The starting design was a 117-residue nanobody modelled against a largely helical surface of a YCII-related domain-containing protein from Acidobacteriota.

Target sequence: MLKADGLSWYAARNYIFAPKKPLVMSGYIFGILVRGPKWTPEETVETKKIQEGHMANINRLAQAGKLVLAGPFENGGARRGVFIFKVATLAEAQALTDTDPAVIAGRLRIELHRWSVPEGMLK

Starting nanobody: QVQLQESGGGLVQPGGSLRLSCAASGSTVSTNEVGWYRQAPGKQREPVAISTPGGSTFYAEPVKGRFTISRDNAQNKVYLQMNSLKPEDTAVYYCWLADSRSGELSWGQGTQVTVSS

This is the structural model for those sequences.
Amino acid sequence: MLKADGLSWYAARNYIFAPKKPLVMSGYIFGILVRGPKWTPEETVETKKIQEGHMANINRLAQAGKLVLAGPFENGGARRGVFIFKVATLAEAQALTDTDPAVIAGRLRIELHRWSVPEGMLK
Amino acid sequence: QVQLQESGGGLVQPGGSLRLSCAASGSTVSTNEVGWYRQAPGKQREPVAISTPGGSTFYAEPVKGRFTISRDNAQNKVYLQMNSLKPEDTAVYYCWLADSRSGELSWGQGTQVTVSS
């Protein structure tokens, strides 16, 4: 509870209601990897080939600085993992996801969102 | 600067065949992932085929078994052989090249394929 004197209330009020300095934000594209319409749980020769192409695509994009984070969720379910792209637009990120063999084969879809974080927090 | 020029489109009857060609300059087909997209009017782009430098190929389900991507590294070209064409294959077809060093995608102006009686 605030102190009864008026100075304590004014100090608390100014802390709560004073405008905070705007954060400098860095923009990314956040991708949620979800099961696509051709996803299957079974491991086959074909799904291994697609998985190998998927991993090669990730490595290529990461080495080029376009994909700054990628990782699977460790629990089961329809959501498979996360990509974080360092690119300017949703259209650019969409074009990069469409070069992924898992996407073309219908095993994955990637739901893309513009994503902002405080500058420096991610790198 | 990478430039891509698609050609070989046209009007074809259902069940027919077409071969699309994509000439690349400013980058090399042999070392980069290449592929094809298509886009029909009022629809989103859809991927069609991918060819990797290692020789692997991948196809979207609607075209699997009917389309074949290939590359001619010596002439720096990419091809799309389209067989058993259907009206739903009608679209503008774009070749793309993904530069393995910079991660940049390039594509051309496209070539129209129309499948109609």
């Amino acid at each position: 509870m605030l102190k009864a004197d008026g100075l304590s209330w004014y100090a608390a009020r100014n802390y709560i209601f004073a405008p905070k300095k705007p954060l400098v934000m860095s923009g990314y594209i956040f991708g949620i990897l979800v099961r696509g319409p051709k996803w299957t749980p079974e491991e086959t020769v074909e799904t291994k080939k697609i998985q190998e192409g998927h991993m090669a695509n990730i490595n290529r994009l990461a080495q080029a600085g376009k994909l700054v984070l990628a990782g699977p969720f460790e629990n089961g379910g329809a959501r498979r993992g996360v990509f974080i792209f360092k690119v300017a637009t949703l259209a650019e990120a969409q074009a990069l996801t469409d070069t992924d063999p898992a996407v073309i084969a219908g095993r994955l879809r990637i739901e893309l969102h513009r994503w902002s974080v405080p500058e420096g927090m991610l790198k | 600067q990478v430039q891509l020029q698609e050609s070989g489109g046209g009007l074809v009857q259902p069940g027919g065949s077409l071969r699309l060609s994509c000439a690349a300059s400013g980058s090399t087909v042999s070392t980069n992932e290449v592929g094809w997209y298509r886009q029909a009017p009022g629809k989103q782009r859809e991927p069609v085929a991918i060819s990797t430098p290692g020789g692997s190929t991948f196809y979207a389900e609607p075209v699997k078994g009917r389309f074949t991507i290939s590359r001619d590294n010596a002439q720096n070209k990419v091809y799309l052989q389209m067989n058993s064409l259907k009206p739903e294959d009608t679209a503008v077809y774009y070749c793309w090249l993904a530069d393995s060093r910079s991660g940049e995608l390039s594509w051309g102006q496209g070539t129209q394929v129309t499948v109609s009686s």

All structures and effects described here were computed, and none was confirmed by experiment. Numbering is sequential along each chain and follows no antibody scheme.

In CDR2, the binder's Ile50 and Phe58 lay against a patch formed by target Lys49, Ile50, Thr99, Pro101 and Ile104. In CDR3, Trp96 met target Thr99, and Leu105 covered target Ala95, Leu96 and Thr99. Salt bridges joined binder Glu33, Lys64 and Glu104 to target Arg60, Glu46 and Lys66, respectively. Each candidate was built on and compared with the baseline, meaning the best design so far.

## Candidate 1: G103P and E104L

G103P and E104L, placed in the baseline, seemed highly unfavorable to predicted binding. Binder Gly103 had grazed target Ala64, Lys66 and Leu96, while Glu104 paired with that lysine. The variant had no reliable pose, so its contacts were unknown. Proline restricts the backbone and leucine cannot form a salt bridge, so either could have been responsible.

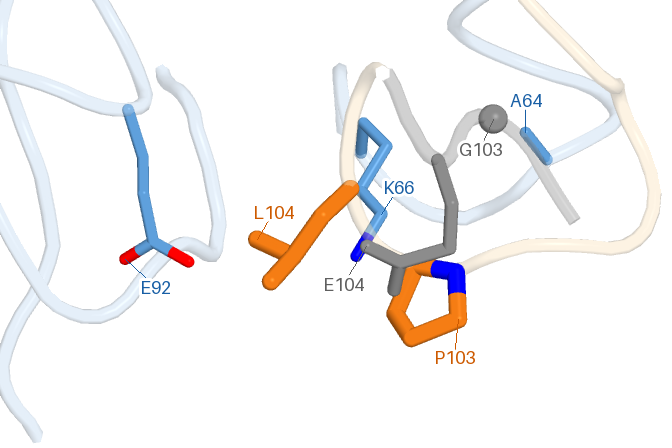
G103P and E104L near target Ala64, Lys66 and Glu92, with old side chains gray, new ones orange and target residues blue. The close-ups each come from a single predicted structure, whose polar contacts are dashed; the description keeps to bonds found in a majority of the models.

## Candidate 2: F58Y and Y59R

With F58Y and Y59R introduced, binding was predicted to weaken sharply. Binder Phe58 had rested on target Lys49, Ile50 and Pro101, whereas Tyr59 only brushed target Ile104 and Ala105. No dependable complex emerged. An added hydroxyl or positive charge may have suited this mostly nonpolar patch poorly.

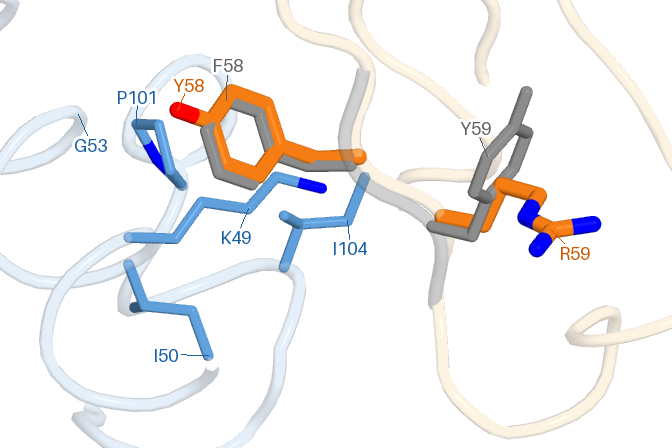
F58Y and Y59R overlaid on the baseline pose, near target Lys49, Ile50, Pro101 and Ile104.

## Candidate 3: F58I

Relative to the baseline, F58I was expected to be very detrimental to binding. Isoleucine kept the position hydrophobic, yet the nanobody could no longer be placed with confidence. A shorter, branched side chain probably could not reproduce the flat ring's fit against target Lys49, Ile50 and Pro101.

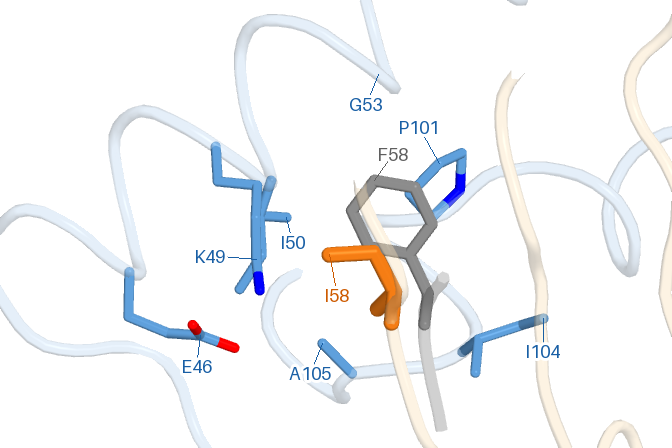
F58I beside target Lys49, Ile50 and Pro101.

## Candidate 4: L105A

In predicted binding, the L105A variant was severely impaired. Binder Leu105 had spanned target Ala95, Leu96 and Thr99, and trimming it to a methyl group left the pose uncertain. This suggested that the patch needed a nonpolar side chain with more reach.

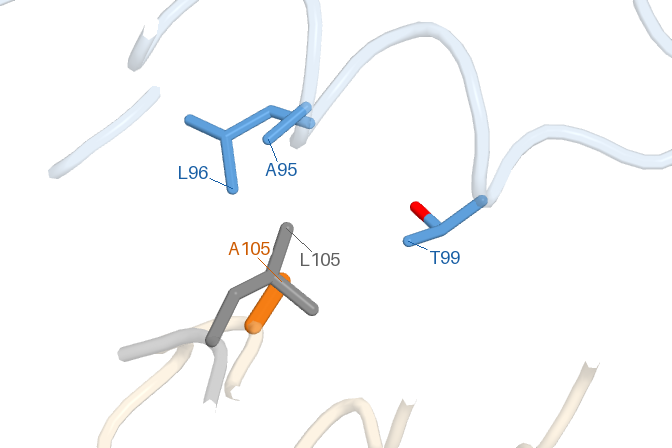
L105A beside target Ala95, Leu96 and Thr99.

## Candidate 5: E33M, I50R and L105F

Together, E33M, I50R and L105F appeared strongly unfavorable to modelled binding. Methionine removed the charge that had paired with target Arg60, arginine put a charge where isoleucine had met target Thr99, Pro101 and Ile104, and phenylalanine enlarged binder position 105. No trustworthy pose was available to help separate these effects.

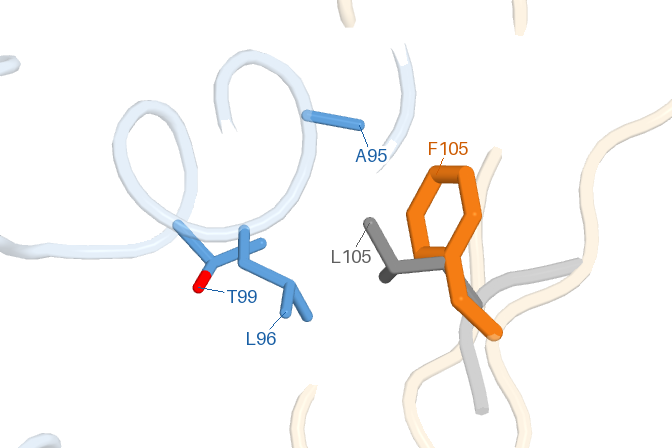
L105F overlaid on the baseline pose, near target Ala95, Leu96 and Thr99.

## Candidate 6: G103S

Once G103S was introduced, binding was expected to fall steeply. The glycine's light contact with target Ala64, Lys66 and Leu96 did little to explain why the pose became unreliable. The CDR3 loop may have needed a backbone shape that favors glycine, or lacked room for even a small side chain.

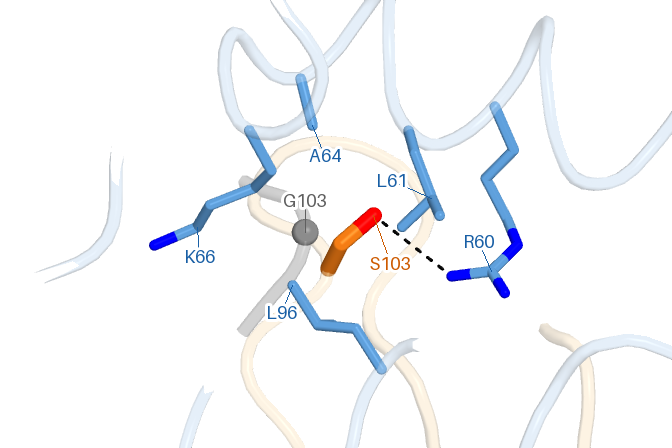
G103S near target Ala64, Lys66 and Leu96.

## Candidate 7: F58M and L105S

F58M with L105S was predicted to be far worse for binding than the baseline, and its placement was unresolved. Flexible methionine replaced the ring against target Pro101, while small, polar serine replaced the leucine against target Leu96. Both hydrophobic contacts may have suffered.

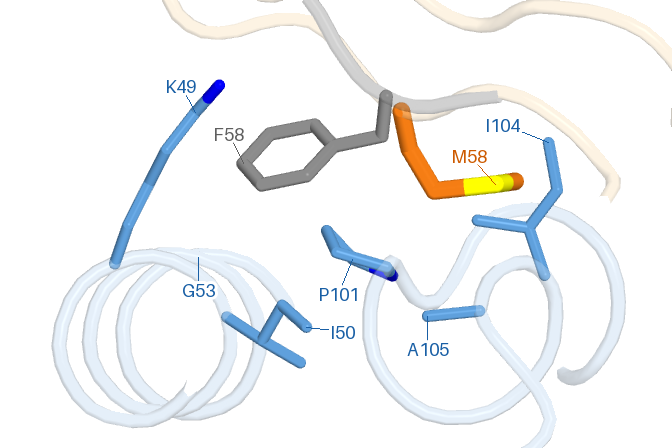
F58M overlaid on the baseline pose, near target Lys49, Ile50 and Pro101.

## Candidate 8: I50V, W96Q and R101I

Binding-wise, the variant with I50V, W96Q and R101I was computed to be badly impaired. Binder Ile50 and Trp96 had both pressed against target Thr99, while Arg101 only skimmed target Ala64. Reduced packing around the threonine was a plausible cause, though no credible pose showed it.

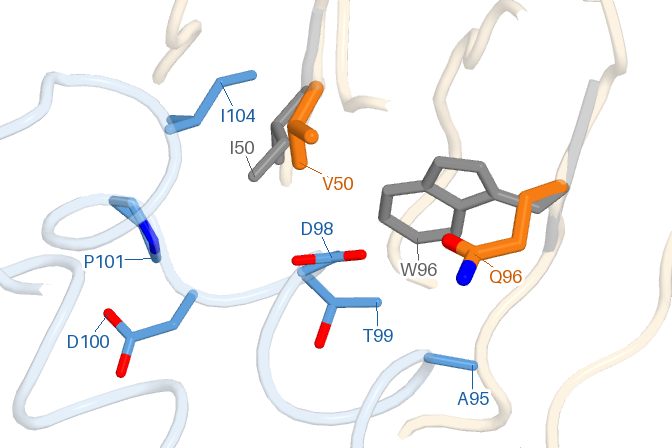
I50V and W96Q overlaid on the baseline pose, near target Thr99, Pro101 and Ile104.

## Candidate 9: Y59Q, W96N and L105M

Adding Y59Q, W96N and L105M to the baseline seemed very unfavorable to predicted binding. Two aromatic residues became amides, including the tryptophan on target Thr99, and the branched leucine on the same patch became an unbranched methionine. The complex was poorly defined, perhaps because too much nonpolar contact was lost.

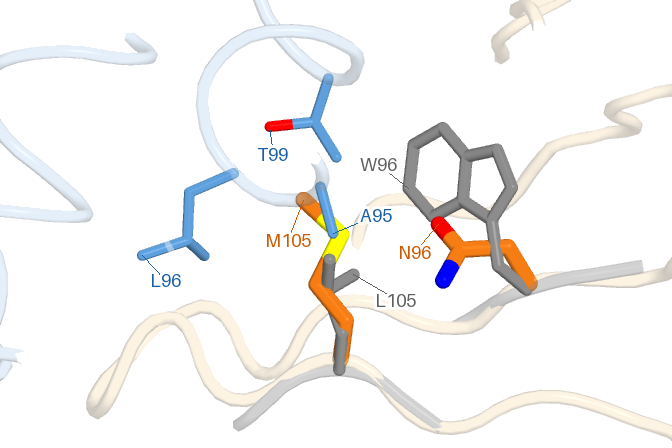
L105M and W96N overlaid on the baseline pose, near target Ala95, Leu96 and Thr99.

## Candidate 10: I50T, W96K and G103S

When I50T, W96K and G103S entered the binder, modelled binding weakened greatly, leaving no convincing pose. G103S had already been damaging alone and could have sufficed here. Any further cost of placing polar or charged groups by target Thr99 could not be distinguished.

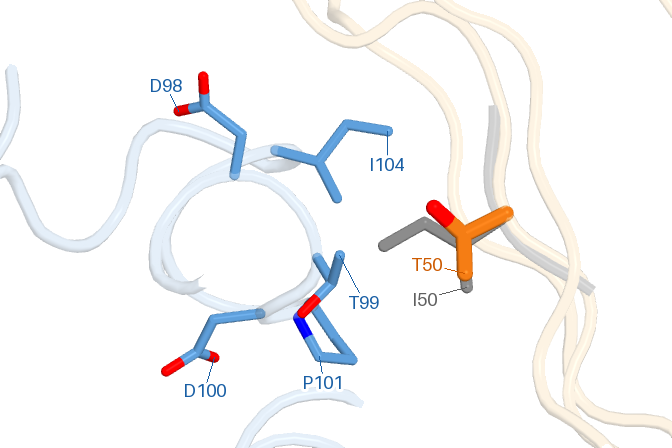
I50T overlaid on the baseline pose, near target Thr99, Pro101 and Ile104.

## Candidate 11: I50Q, T57I and F58T

Against the baseline, I50Q, T57I and F58T were expected to be highly detrimental to binding. Binder Thr57 had made a backbone hydrogen bond with target Lys49, whose fate the uncertain pose left open. The likelier problem was that both CDR2 side chains against target Pro101 became polar.

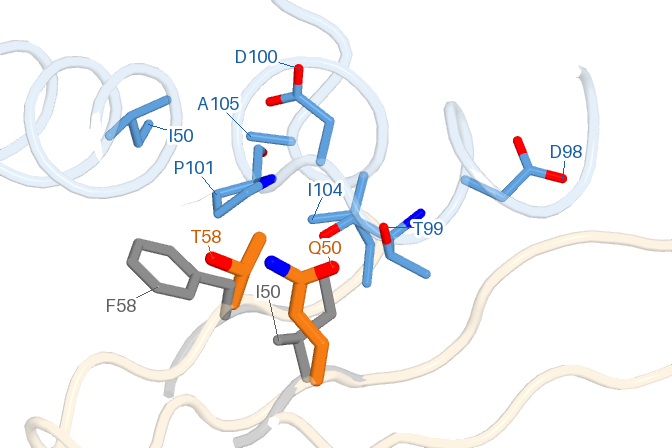
I50Q and F58T overlaid on the baseline pose, near target Ile50, Thr99, Pro101 and Ile104.

## Candidate 12: F58Q and G103Q

Predicted binding of the variant with F58Q and G103Q was heavily impaired, and no firm pose was found. Glutamine replaced both the ring on target Ile50 and Pro101 and the glycine beside target Ala64. Each binder position had been sensitive to a single mutation, so either might have explained the loss.

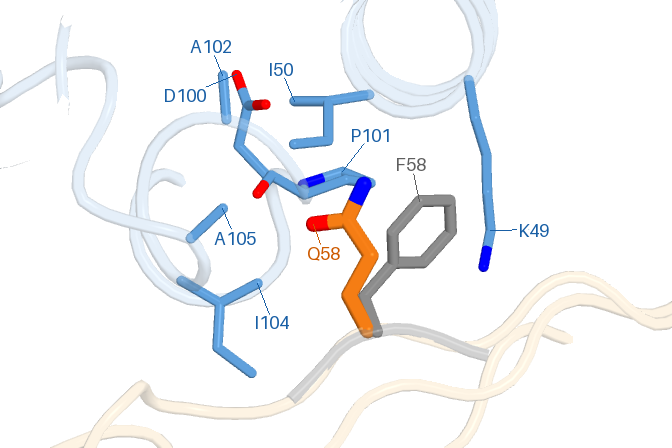
F58Q overlaid on the baseline pose, near target Lys49, Ile50 and Pro101.

## Candidate 13: F58L

F58L alone appeared strongly unfavorable to computed binding. Like isoleucine, leucine preserved hydrophobicity without yielding a reliable pose. The surface at target Lys49, Ile50 and Pro101 apparently favored the size and flatness of phenylalanine. The starting design was still the baseline.

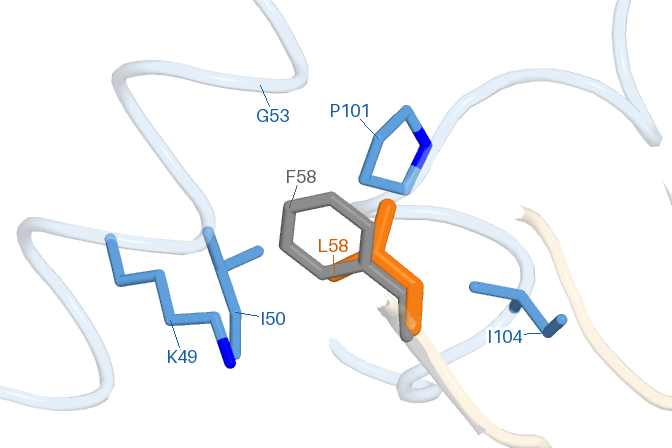
F58L overlaid on the baseline pose, near target Lys49, Ile50 and Pro101.

## Candidate 14: E104D

With E104D introduced, binding was predicted to improve. Aspartate retained the salt bridge to target Lys66 and remained near the like-charged target Glu92, while binder Ser100 lost its packing against target Arg60. These contacts did not explain the gain, although a shorter, less flexible acid may have held the charge in a better position. This candidate became the baseline.

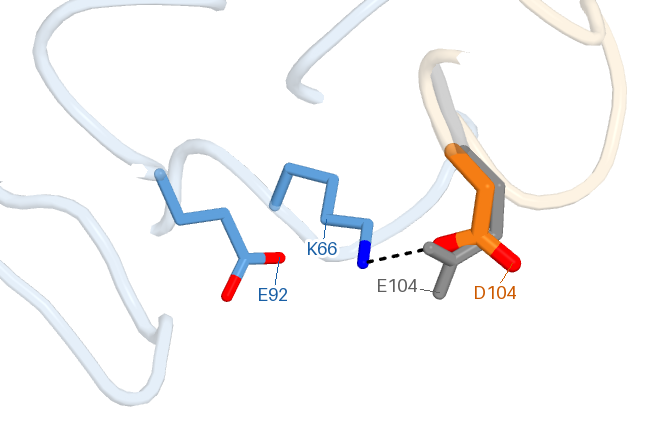
E104D beside target Lys66 and Glu92.

## Candidate 15: I50H, W96S and L105F

Relative to the new baseline, I50H, W96S and L105F were expected to be detrimental to binding. Binder His50 retained target Thr99 and Ile104 but lost Pro101, and binder Ser96 made no consistent contact. Phe105 met target Ala95 and Thr99, as leucine had in this baseline.

Elsewhere, binder Glu33 gained packing against target Arg60, and binder Tyr37 gained a hydrogen bond to the backbone of target Asp98. However, binder Arg45 lost the contact with target Ala95 and the salt bridge to Asp98 that it had made in the baseline. The losses presumably outweighed the gains, and the mutations were dropped.

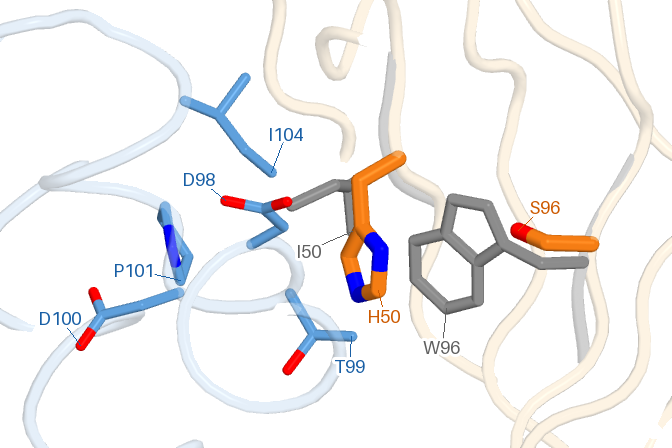
I50H and W96S near target Asp98, Thr99, Pro101 and Ile104.

## Candidate 16: E33V, S100D and L105I

Binding-wise, the variant with E33V, S100D and L105I was predicted to be improved. Binder Val33 packed against target Arg60 in place of the salt bridge, plausibly using the arginine's nonpolar stem. Binder position 100 shifted its faint contact from target Arg60 to Ala64. Ile105 kept target Ala95 and exchanged Thr99 for Leu96, a good partner for an aliphatic side chain.

Binder Arg45 again lost both contacts, so their loss did not rule out an improvement. No single mutation could be credited, and all three joined E104D in the baseline.

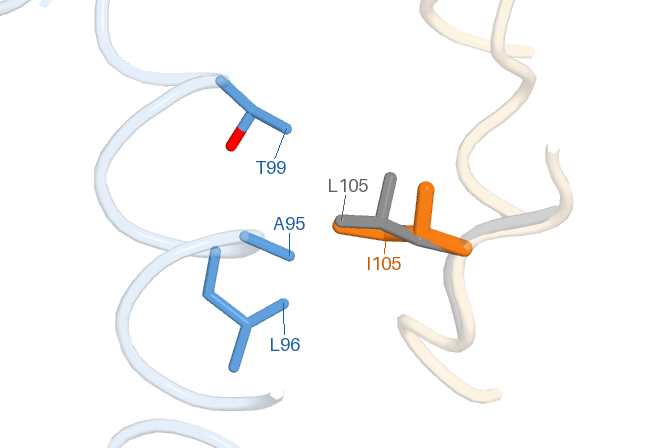
L105I beside target Ala95, Leu96 and Thr99.

## Candidate 17: V33E and S102T

Placed in that baseline, V33E and S102T seemed unfavorable to predicted binding. Binder Glu33 restored the salt bridge to target Arg60 at the expense of valine's packing, while Thr102 brushed target Ala64 and Lys66 just as serine had. Charged groups must shed water to pair, which may have made valine the better choice, but a cost from threonine could not be excluded. Neither mutation was kept.

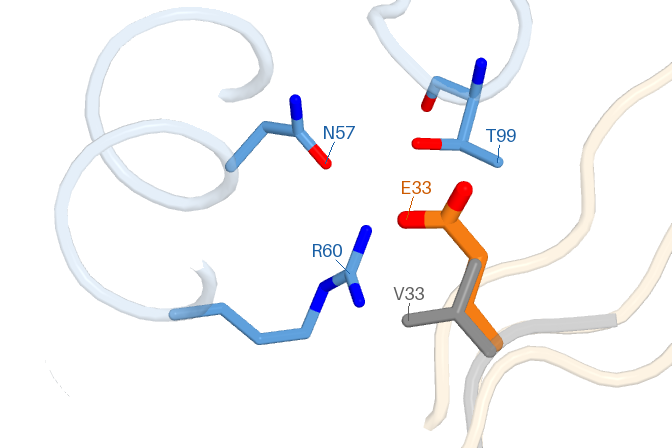
V33E near target Asn57, Arg60 and Thr99.

## Candidate 18: G54D and A98L

When G54D and A98L were introduced, binding was expected to improve. Binder Ala98 had scarcely reached target Arg60, whereas Leu98 settled against target Leu61 and Thr99. Binder position 54 had no persistent contact before or after. Binder Arg45 regained its salt bridge to target Asp98, and binder Trp107 lost its packing on target Ala95. The leucine's added nonpolar contact was the most plausible explanation, though it was not tested alone. Both mutations were carried forward.

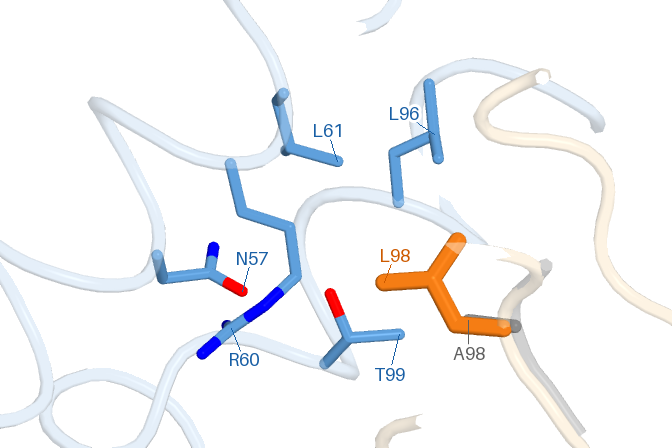
A98L near target Arg60, Leu61, Leu96 and Thr99.

## The resulting design

Candidate 18 was the best overall, with predicted binding far better than at the start and a confidently modelled interface. It carried E33V, G54D, A98L, S100D, E104D and L105I.

Final nanobody: QVQLQESGGGLVQPGGSLRLSCAASGSTVSTNVVGWYRQAPGKQREPVAISTPDGSTFYAEPVKGRFTISRDNAQNKVYLQMNSLKPEDTAVYYCWLLDDRSGDISWGQGTQVTVSS

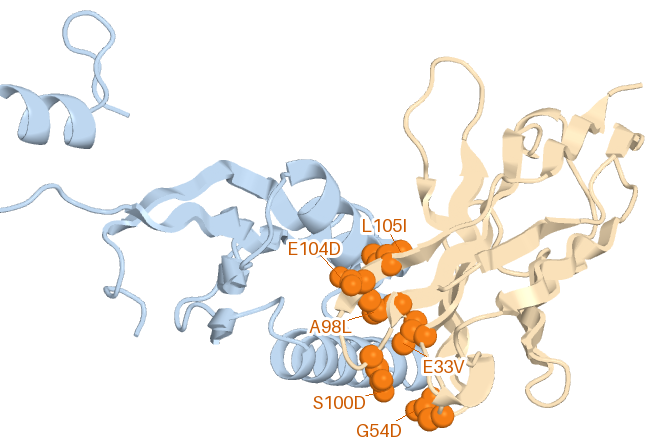
The whole final complex, with the target pale blue, the binder pale orange and side chains that differ from the start as orange spheres.

The predictions favored a binder with closely fitted nonpolar side chains at the center of the interface. Phe58 covered target Lys49, Ile50 and Pro101, and a branched aliphatic residue at binder position 105 covered target Ala95 and Leu96. The best design also kept its own Ile50 and Trp96 on target Thr99, and added Val33 against target Arg60 and Leu98 against target Leu61, although those four positions were only tested in combinations.

Around this center, the predictions favored glycine at binder position 103 and the shorter acid, aspartate, at 104 facing target Lys66. The framework supplied Pro47 against target Ile104, Glu61 against target Lys38, and salt bridges from Arg45 and Lys64 to target Asp98 and Glu46, none of them probed by mutation. The clearest changes to avoid were swapping the binder's Phe58 for an aliphatic residue, shrinking position 105 and giving Gly103 a side chain. Combinations that made binder position 50 or 96 polar were also consistently disfavored.